User: What surface does this minibinder cover? The target is an integrase family protein from Mycobacteriales.

Target: MQHHELLPPRDPWLPRFEHWIEDKLDGLPTEVAQPARHFATWHHLRRIRQIADSGQDTQPAVRSAKQEITETVKFLSWLHEAHGRTIQTCTQHDVDQWIAAGPTTRHAIRTFLVVSKRTKLNTTVTLDPRYAQTCPALTQDQRIAWIGELVTTRSEALPYRVAGVLILLYAQPLKGIVRTRTADIADGDPMTIIFGRHPVDVPEPFAELVRELLHSRTNLRTSDDDNPWLFPGTHAGHHLHPDTIMHRLRHLGLSNLGARNSALDDLVVECPPPVVADALGYSHQVAFNHAEHSAGTWARYTGRRIR

Starting binder: SIEKSIKRLRIQIAKVEKEIKKLEDDDDDDGDNNKLYQIYKFIKKRLKNMLKIAKKYLKKLKK

The predicted pose of the binder on its target:
């Protein structure tokens, strides 16, 4: 006896999605339509066809793809109309301005920016994952308790304790943390660490942890100034993978994303960019760069820009 | 609004001051409590500076 599933391998969502793509892109400037079509075809259609070939329901993937393509088209259209730029000439300021000036749905352009980086259309822009904003923020009491825990106890290995405090005290993303260089640390009074372009002060108890980490880097046994990273990986010249840090902190019960959100929310969610930078210990240059990204908001707080 | 930010900053400063006072009143003066005390004082100093800046921005907006 044989029993076959006589249901045909039909997916009503895939053909409608293909038609929807062409309708969505119809009439757009080439500079907008071409990268959006490439994204829709080679990232989304390819992925959805694989889902369909596996016999799985494609409706959730089609729904999210429509959202991502829609927001990508809006972004590229704005970039073209407002600045005369393409995805290739897009700047980090353009991305930051677009995200800051609109609703949270604009964050759906992130996958397009990741694909653009992977395909070398633009390697200079980034946008953090949206789930960082949907994780519950720690309360201020929880944030302070976690800083105390990571500084005073040995509940976890030293690199992950240092990384956790960098998130909790300075609101640093994991990708930025793993790219911290030993040359970015000046062991003075006070110790300073450079995040991006500007030094921030380090309180002495955390400075002690940082010194301990610098001393205990095991790959230094062979006169190894070859590895420039505060968080060296297992391979020569590499840094620790951010997912490794994420998993270790999560295993302790600390969401790295909730910790970062609490640092931002409890300090300056509604404050002008210079106030945010000062609260996080960033220099004047970081405040200036942030004010450029938020030009409309900063100008409103400081009065008329031109006078 | 900047008024909401100032109100939140005052609440945050008061919370940190409460934790500092707990550490000052604690007779267990060990090295870990001293480290925690120094971190809370660092956070308080940063919040107070932020409040000062926020008040300056509020004055500009009222002009």
């Amino acid at each position: 006896m044989q029993h076959h599933e006589l249901l045909p391998p039909r997916d009503p969502w895939l053909p409608r999605f293909e038609h929807w793509i062409e309708d969505k892109l119809d009439g757009l400037p080439t500079e907008v339509a071409q990268p959006a079509r490439h994204f829709a075809t080679w990232h989304h259609l390819r992925r959805i066809r694989q889902i369909a070939d596996s016999g799985q329901d494609t409706q959730p993937a089609v729904r999210s793809a429509k959202q991502e393509i829609t927001e990508t088209v809006k972004f590229l259209s704005w970039l073209h109309e407002a600045h005369g730029r393409t995805i290739q000439t897009c700047t980090q300021h353009d991305v930051d301005q677009w995200i800051a000036a609109g609703p949270t749905t604009r964050h759906a352009i992130r996958t397009f920016l990741v694909v653009s980086k992977r395909t070398k259309l633009n390697t200079t822009v980034t946008l953090d994952p949206r789930y960082a904003q949907t994780c519950p923020a720690l309360t201020q009491d929880q944030r302070i308790a976690w800083i105390g825990e990571l500084v005073t106890t040995r509940s976890e290995a030293l690199p992950y304790r240092v990384a956790g405090v960098l998130i909790l005290l300075y609101a640093q993303p994991l990708k930025g943390i793993v790219r911290t260089r030993t040359a970015d640390i000046a062991d003075g009074d006070p110790m300073t660490i450079i995040f991006g372009r500007h030094p921030v002060d380090v309180p002495e108890p955390f400075a002690e942890l940082v010194r301990e980490l610098l001393h205990s880097r095991t790959n230094l046994r062979t006169s190894d100034d070859d590895n420039p990273w505060l968080f060296p990986g297992t391979h020569a010249g590499h840094h620790l993978h951010p997912d490794t840090i994420m998993h270790r902190l999560r295993h302790l019960g600390l969401s790295n994303l909730g910790a970062r959100n609490s640092a931002l929310d409890d300090l300056v969610v509604e404050c002008p960019p210079p106030v945010v930078a000062d609260a996080l210990g960033y220099s004047h240059q970081v405040a200036f760069n942030h004010a450029e990204h938020s030009a409309g908001t900063w100008a409103r707080y400081t009065g008329r820009r031109i006078r | 609004s900047i008024e909401k930010s100032i109100k939140r900053l005052r609440i945050q400063i008061a919370k940190v001051e409460k934790e500092i006072k707990k550490l000052e009143d604690d007779d267990d003066d060990d090295g870990d409590n001293n480290k925690l005390y120094q971190i809370y004082k660092f956070i308080k100093k940063r919040l107070k500076n932020m409040l000062k800046i926020a008040k300056k921005y509020l004055k500009k907006l009222k002009k």

Expert: It covers a largely hydrophobic surface running from the target's I144 and P205, past L169, to L267 and V275, mainly using its second helix. All structures and outcomes here are computed, not measured. The binder has 63 residues, so every higher number belongs to the target.

User: What's the predicted effect of N34Y/I53V on binding?

Expert: Neutral. Position 34 has no steady contact as either residue. On helix 2, the smaller V53 keeps V275 and trades D278 for A279, apparently an even exchange. The starting design remains the current lead.

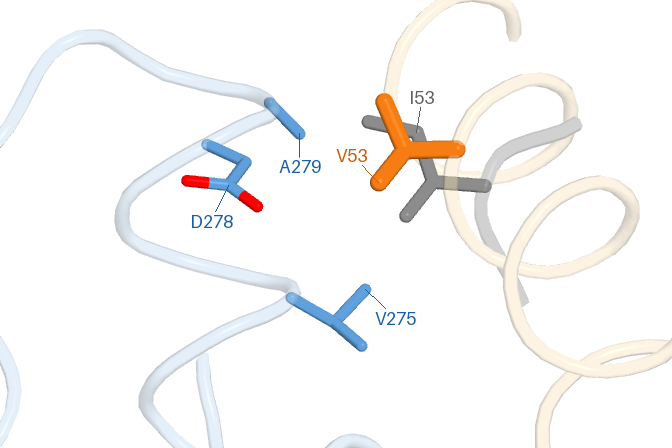
I53V beside target V275, D278 and A279, with the old side chain gray, the new one orange and target residues blue. Only one of the repeated predictions is pictured each time, with dashes for its possible hydrogen bonds; the discussion ignores those that don't recur across predictions.

User: Summarise the predicted consequence of Q12E/R46Q.

Expert: Enhanced binding, making this the current lead. On helix 2, R46 sits near the target's R143, positive against positive. Neutral Q46 hydrogen-bonds to R143 instead and keeps the bond to L169's backbone. On helix 1, Q12 only grazes Q140, whereas E12 rests against Q140 and L267. Relieving the repulsion plausibly helps, though either swap could contribute.

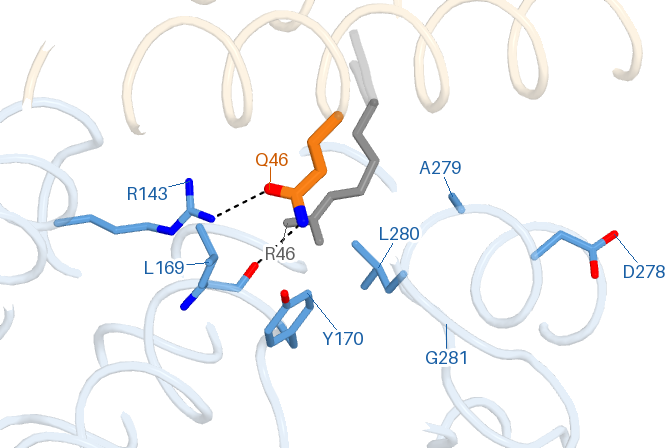
R46Q near target R143 and L169.

User: True or false: I2N/K4I/Q46H/L47M would boost predicted affinity.

Expert: False; it falls sharply, and no reliable bound arrangement emerges. In the current lead, I2, K4 and L47 only brush the target, while Q46 bonds to R143 and L169. A histidine ring may not reproduce that geometry, but this round cannot single it out.

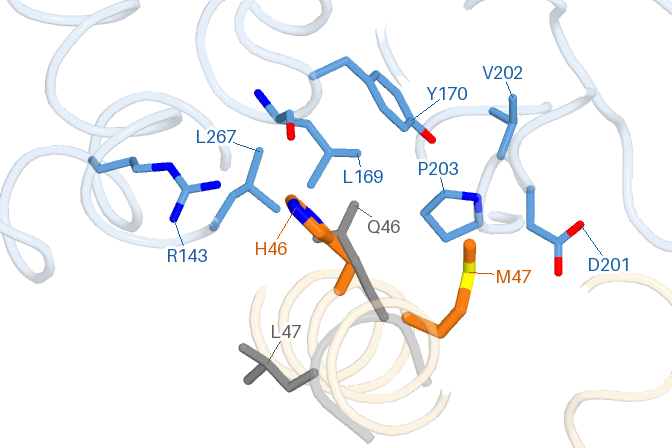
Q46H/L47M near target R143, L169 and L267.

User: Could you check whether K35Y/F42Y gives the target a stronger partner?

Expert: No, a weaker one is predicted. Y42 keeps phenylalanine's contacts with L169, Y170, D201 and P203. Y35 keeps P205 but leaves T152 for G148, hydrogen-bonding to its backbone. The binder's D32 also loses T152, and I39 loses V151, so a ring at 35 may disturb this end of helix 2.

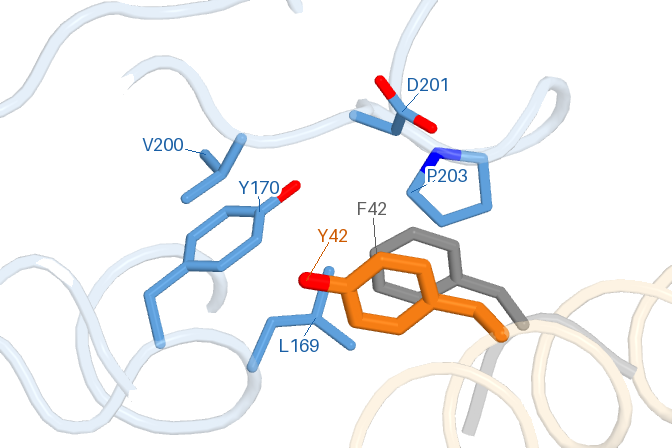
F42Y among target L169, Y170, D201 and P203.

User: If we introduced S1E/E12I/Q38E/Y57F, should we expect improvement?

Expert: No, expect a decline. E1 loses serine's backbone hydrogen bond to E270 and puts one acid near another. I12 keeps Q140 but loses L267, while E38 and F57 retain their predecessors' contacts. Salt bridges form and break elsewhere, so the cause is uncertain.

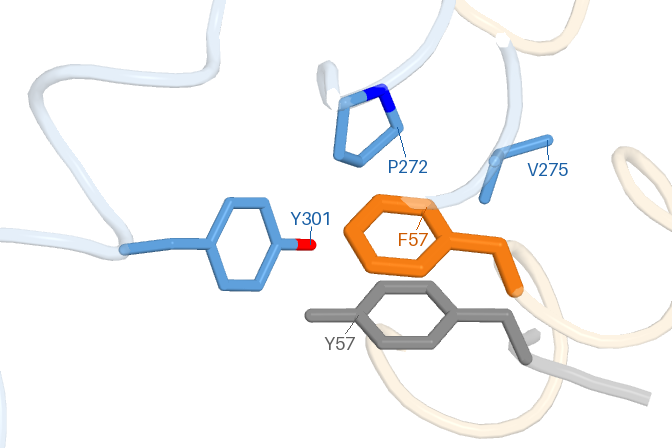
Y57F beside target P272 and V275.

User: Would ordering S1H/K35H give me a better binder?

Expert: No, a worse one, by prediction. H1 leans on E270 without the backbone hydrogen bond. H35 retains T152 and P205, yet D32 again loses T152 and I39 loses V151. That echo of K35Y suggests rings fit here less well than flexible lysine, although neither swap comes alone.

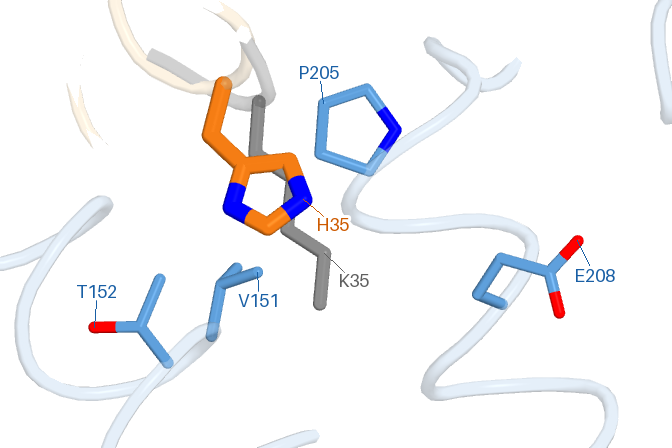
K35H near target V151, T152 and P205.

User: What's the predicted effect of E12N/V16I/D32H/Y57I?

Expert: Negative. N12 leaves Q140 and L267 to hydrogen-bond with E270, I16 settles against I144, and H32 adds a hydrogen bond to T152. However, I57 loses tyrosine's contact with V275, and the binder shifts, with I39 leaving I147 and V151. The lost hydrophobic packing may outweigh the new bonds.

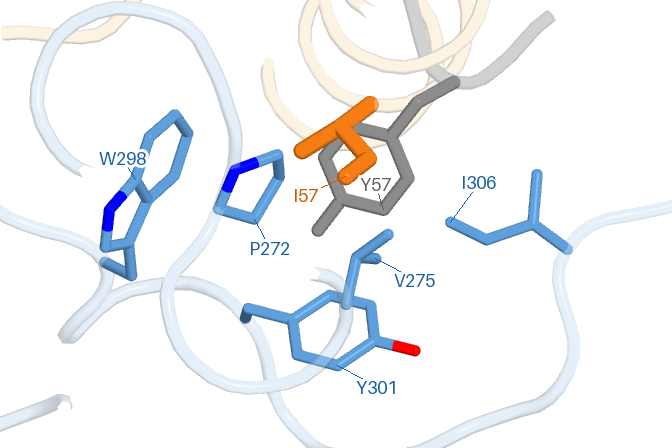
Y57I near target P272 and V275.

User: Summarise the predicted consequence of I2Y/F42Y.

Expert: Essentially unaltered binding, so the current lead stays. Y2 reaches P272 and V275, where isoleucine only skims E270 and C271, but Y57 moves from P272 to P274. Y42 keeps its neighbours and adds a hydrogen bond to D201's backbone. Tyrosine seems tolerated at 42, which points toward K35Y in the earlier decline.

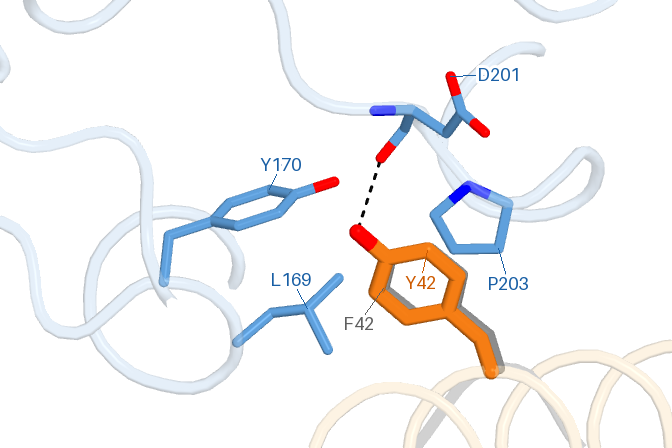
F42Y beside target L169, Y170, D201 and P203.

User: True or false: F42M/Q46D would raise predicted affinity.

Expert: False; it drops steeply, leaving no dependable placement on the target. Methionine removes the ring lying against L169, Y170 and P203. Aspartate might seem suited to R143, but it is shorter than glutamine and cannot normally donate a hydrogen bond to a backbone carbonyl, as Q46 may do at L169. Either change could be responsible.

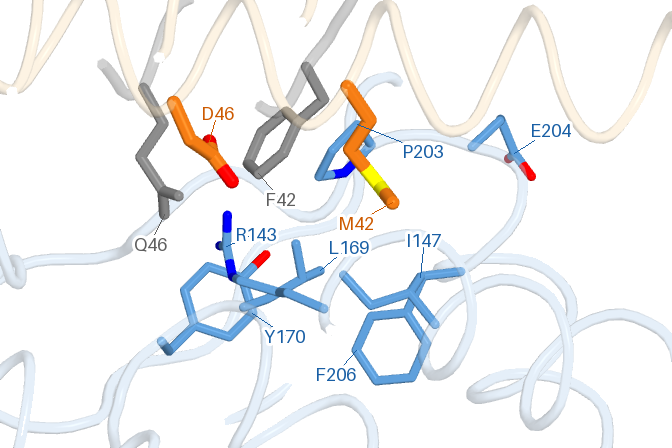
F42M/Q46D near target R143, L169, Y170 and P203.

User: Could you check whether S1H/Q38N/L47Q/M50N makes a stronger partner?

Expert: No, a far weaker one is predicted, with no trustworthy docking. In the current lead, M50 nestles against L264, A279 and L280, and L47 lightly touches L267. Polar amides probably suit that greasy patch poorly. The swaps also alter the residues meeting E270 and P205, so the cause isn't isolated.

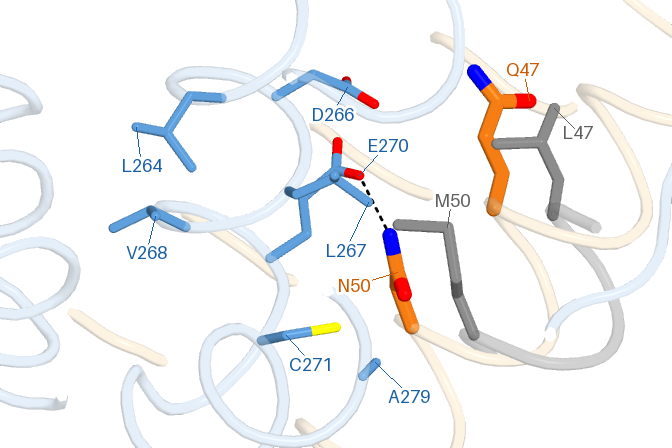
M50N/L47Q near target L264, L267 and A279.

User: With L9D/E12Q, should we expect the binder to improve?

Expert: No, expect a decline. L9 on helix 1 rests on L267, whereas D9 finds no steady partner. Q12 keeps Q140 but loses L267, as does the binder's R8. Although M50 picks up L267, helix 1 letting go of it is a likely cost.

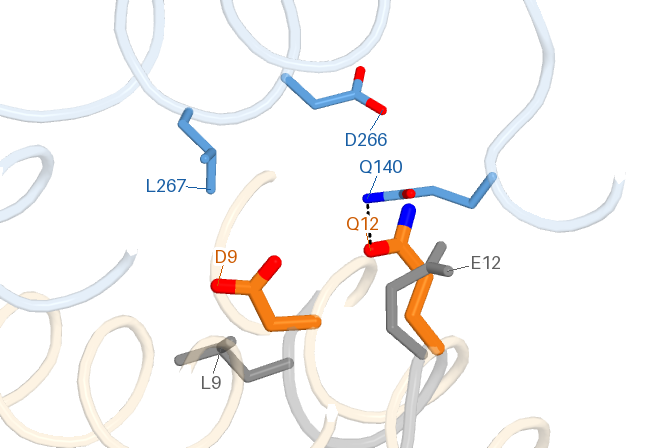
E12Q/L9D near target Q140, D266 and L267.

User: Would ordering Q38L/A54L give me a better binder?

Expert: Yes, a better one is predicted, and it becomes the current lead. Both swaps lie on helix 2. L38 meets P205 as glutamine does, but with a nonpolar side chain suited to proline's ring. L54 reaches C271, where alanine has no steady contact. The binder shifts, and Y57 hydrogen-bonds to D278. Added hydrophobic contact plausibly outweighs losing K45's salt bridge to D201 and bringing E12 near the acidic D141.

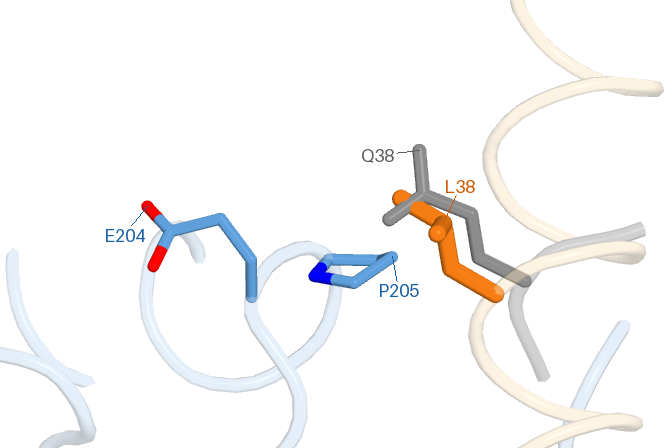
Q38L beside target E204 and P205.

User: What's the predicted effect of D26S/N34Y/L36W/N49E?

Expert: Positive, so this is now the current lead. L36 touches G148 and T152, while the broad W36 ring lies across I144, A145 and G148, where small target residues leave room. I39 and F42 also gain F206. Positions 26 and 34 have no steady contact before or after, and E49 gives up asparagine's hydrogen bond to S283's backbone. Tryptophan is the likeliest contributor, but it isn't tested alone.

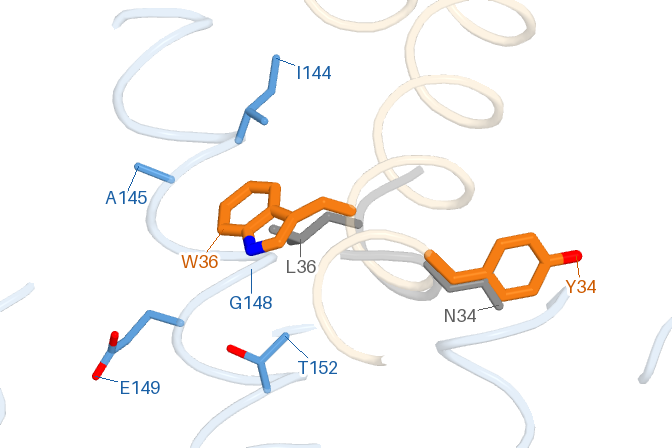
L36W/N34Y near target I144, A145, G148 and T152.

User: Summarise the predicted consequence of I2V/K4Q/K35L/M50K.

Expert: Reduced binding. V2 gains a backbone hydrogen bond to E270, but Q4 loses lysine's salt bridge to it. L35 keeps T152 and P205. K50 retains L267 and bonds to A263's backbone, yet loses L264 and brings positive charge near R143 as the binder shifts. That repulsion and the lost bridge are both plausible costs.

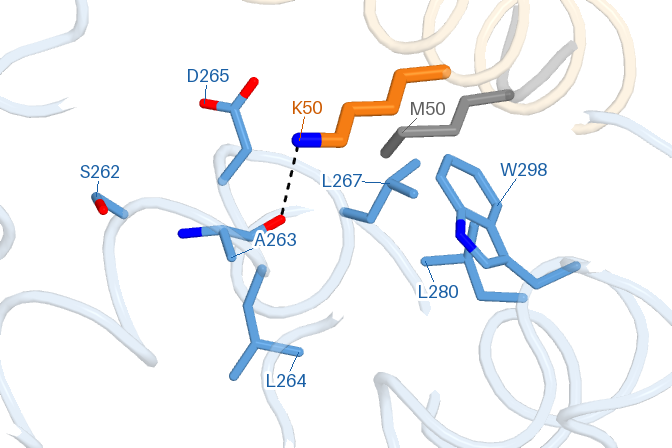
M50K near target A263, L264 and L267.

User: Which design comes out best overall?

Expert: The one carrying Q12E/D26S/N34Y/L36W/Q38L/R46Q/N49E/A54L. It is predicted to bind far better than the start, with a confidently modelled interface.

Final binder: SIEKSIKRLRIEIAKVEKEIKKLEDSDDDDGDNYKWYLIYKFIKKQLKEMLKILKKYLKKLKK

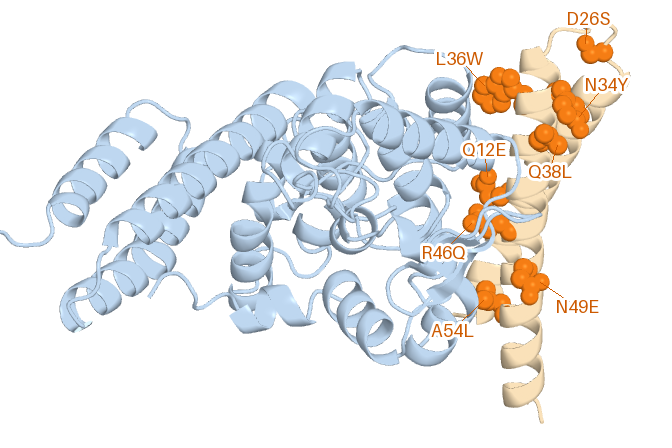
The whole final complex, with the target pale blue, the binder pale orange and side chains that differ from the start as orange spheres.

User: What does this target want from a binder?

Expert: The predictions favor a hydrophobic face along helix 2: tryptophan at 36 over A145 and G148, leucine at 38 and isoleucine at 39 by P205, an aromatic ring at 42 against L169, methionine at 50 by L264 and L267, leucine at 54 by C271, and tyrosine at 57 by V275 and D278. Within that face, they favor glutamine at 46, bonding to R143 and L169's backbone. On helix 1, they favor leucine at 9 on L267, glutamate at 12 by Q140, and serine at 1 and lysine at 4 beside E270.

They disfavor positive charge near R143, histidine or aspartate at 46, polar residues at 9 or 50, and rings at 35. Because every round combines swaps, these preferences remain inferences.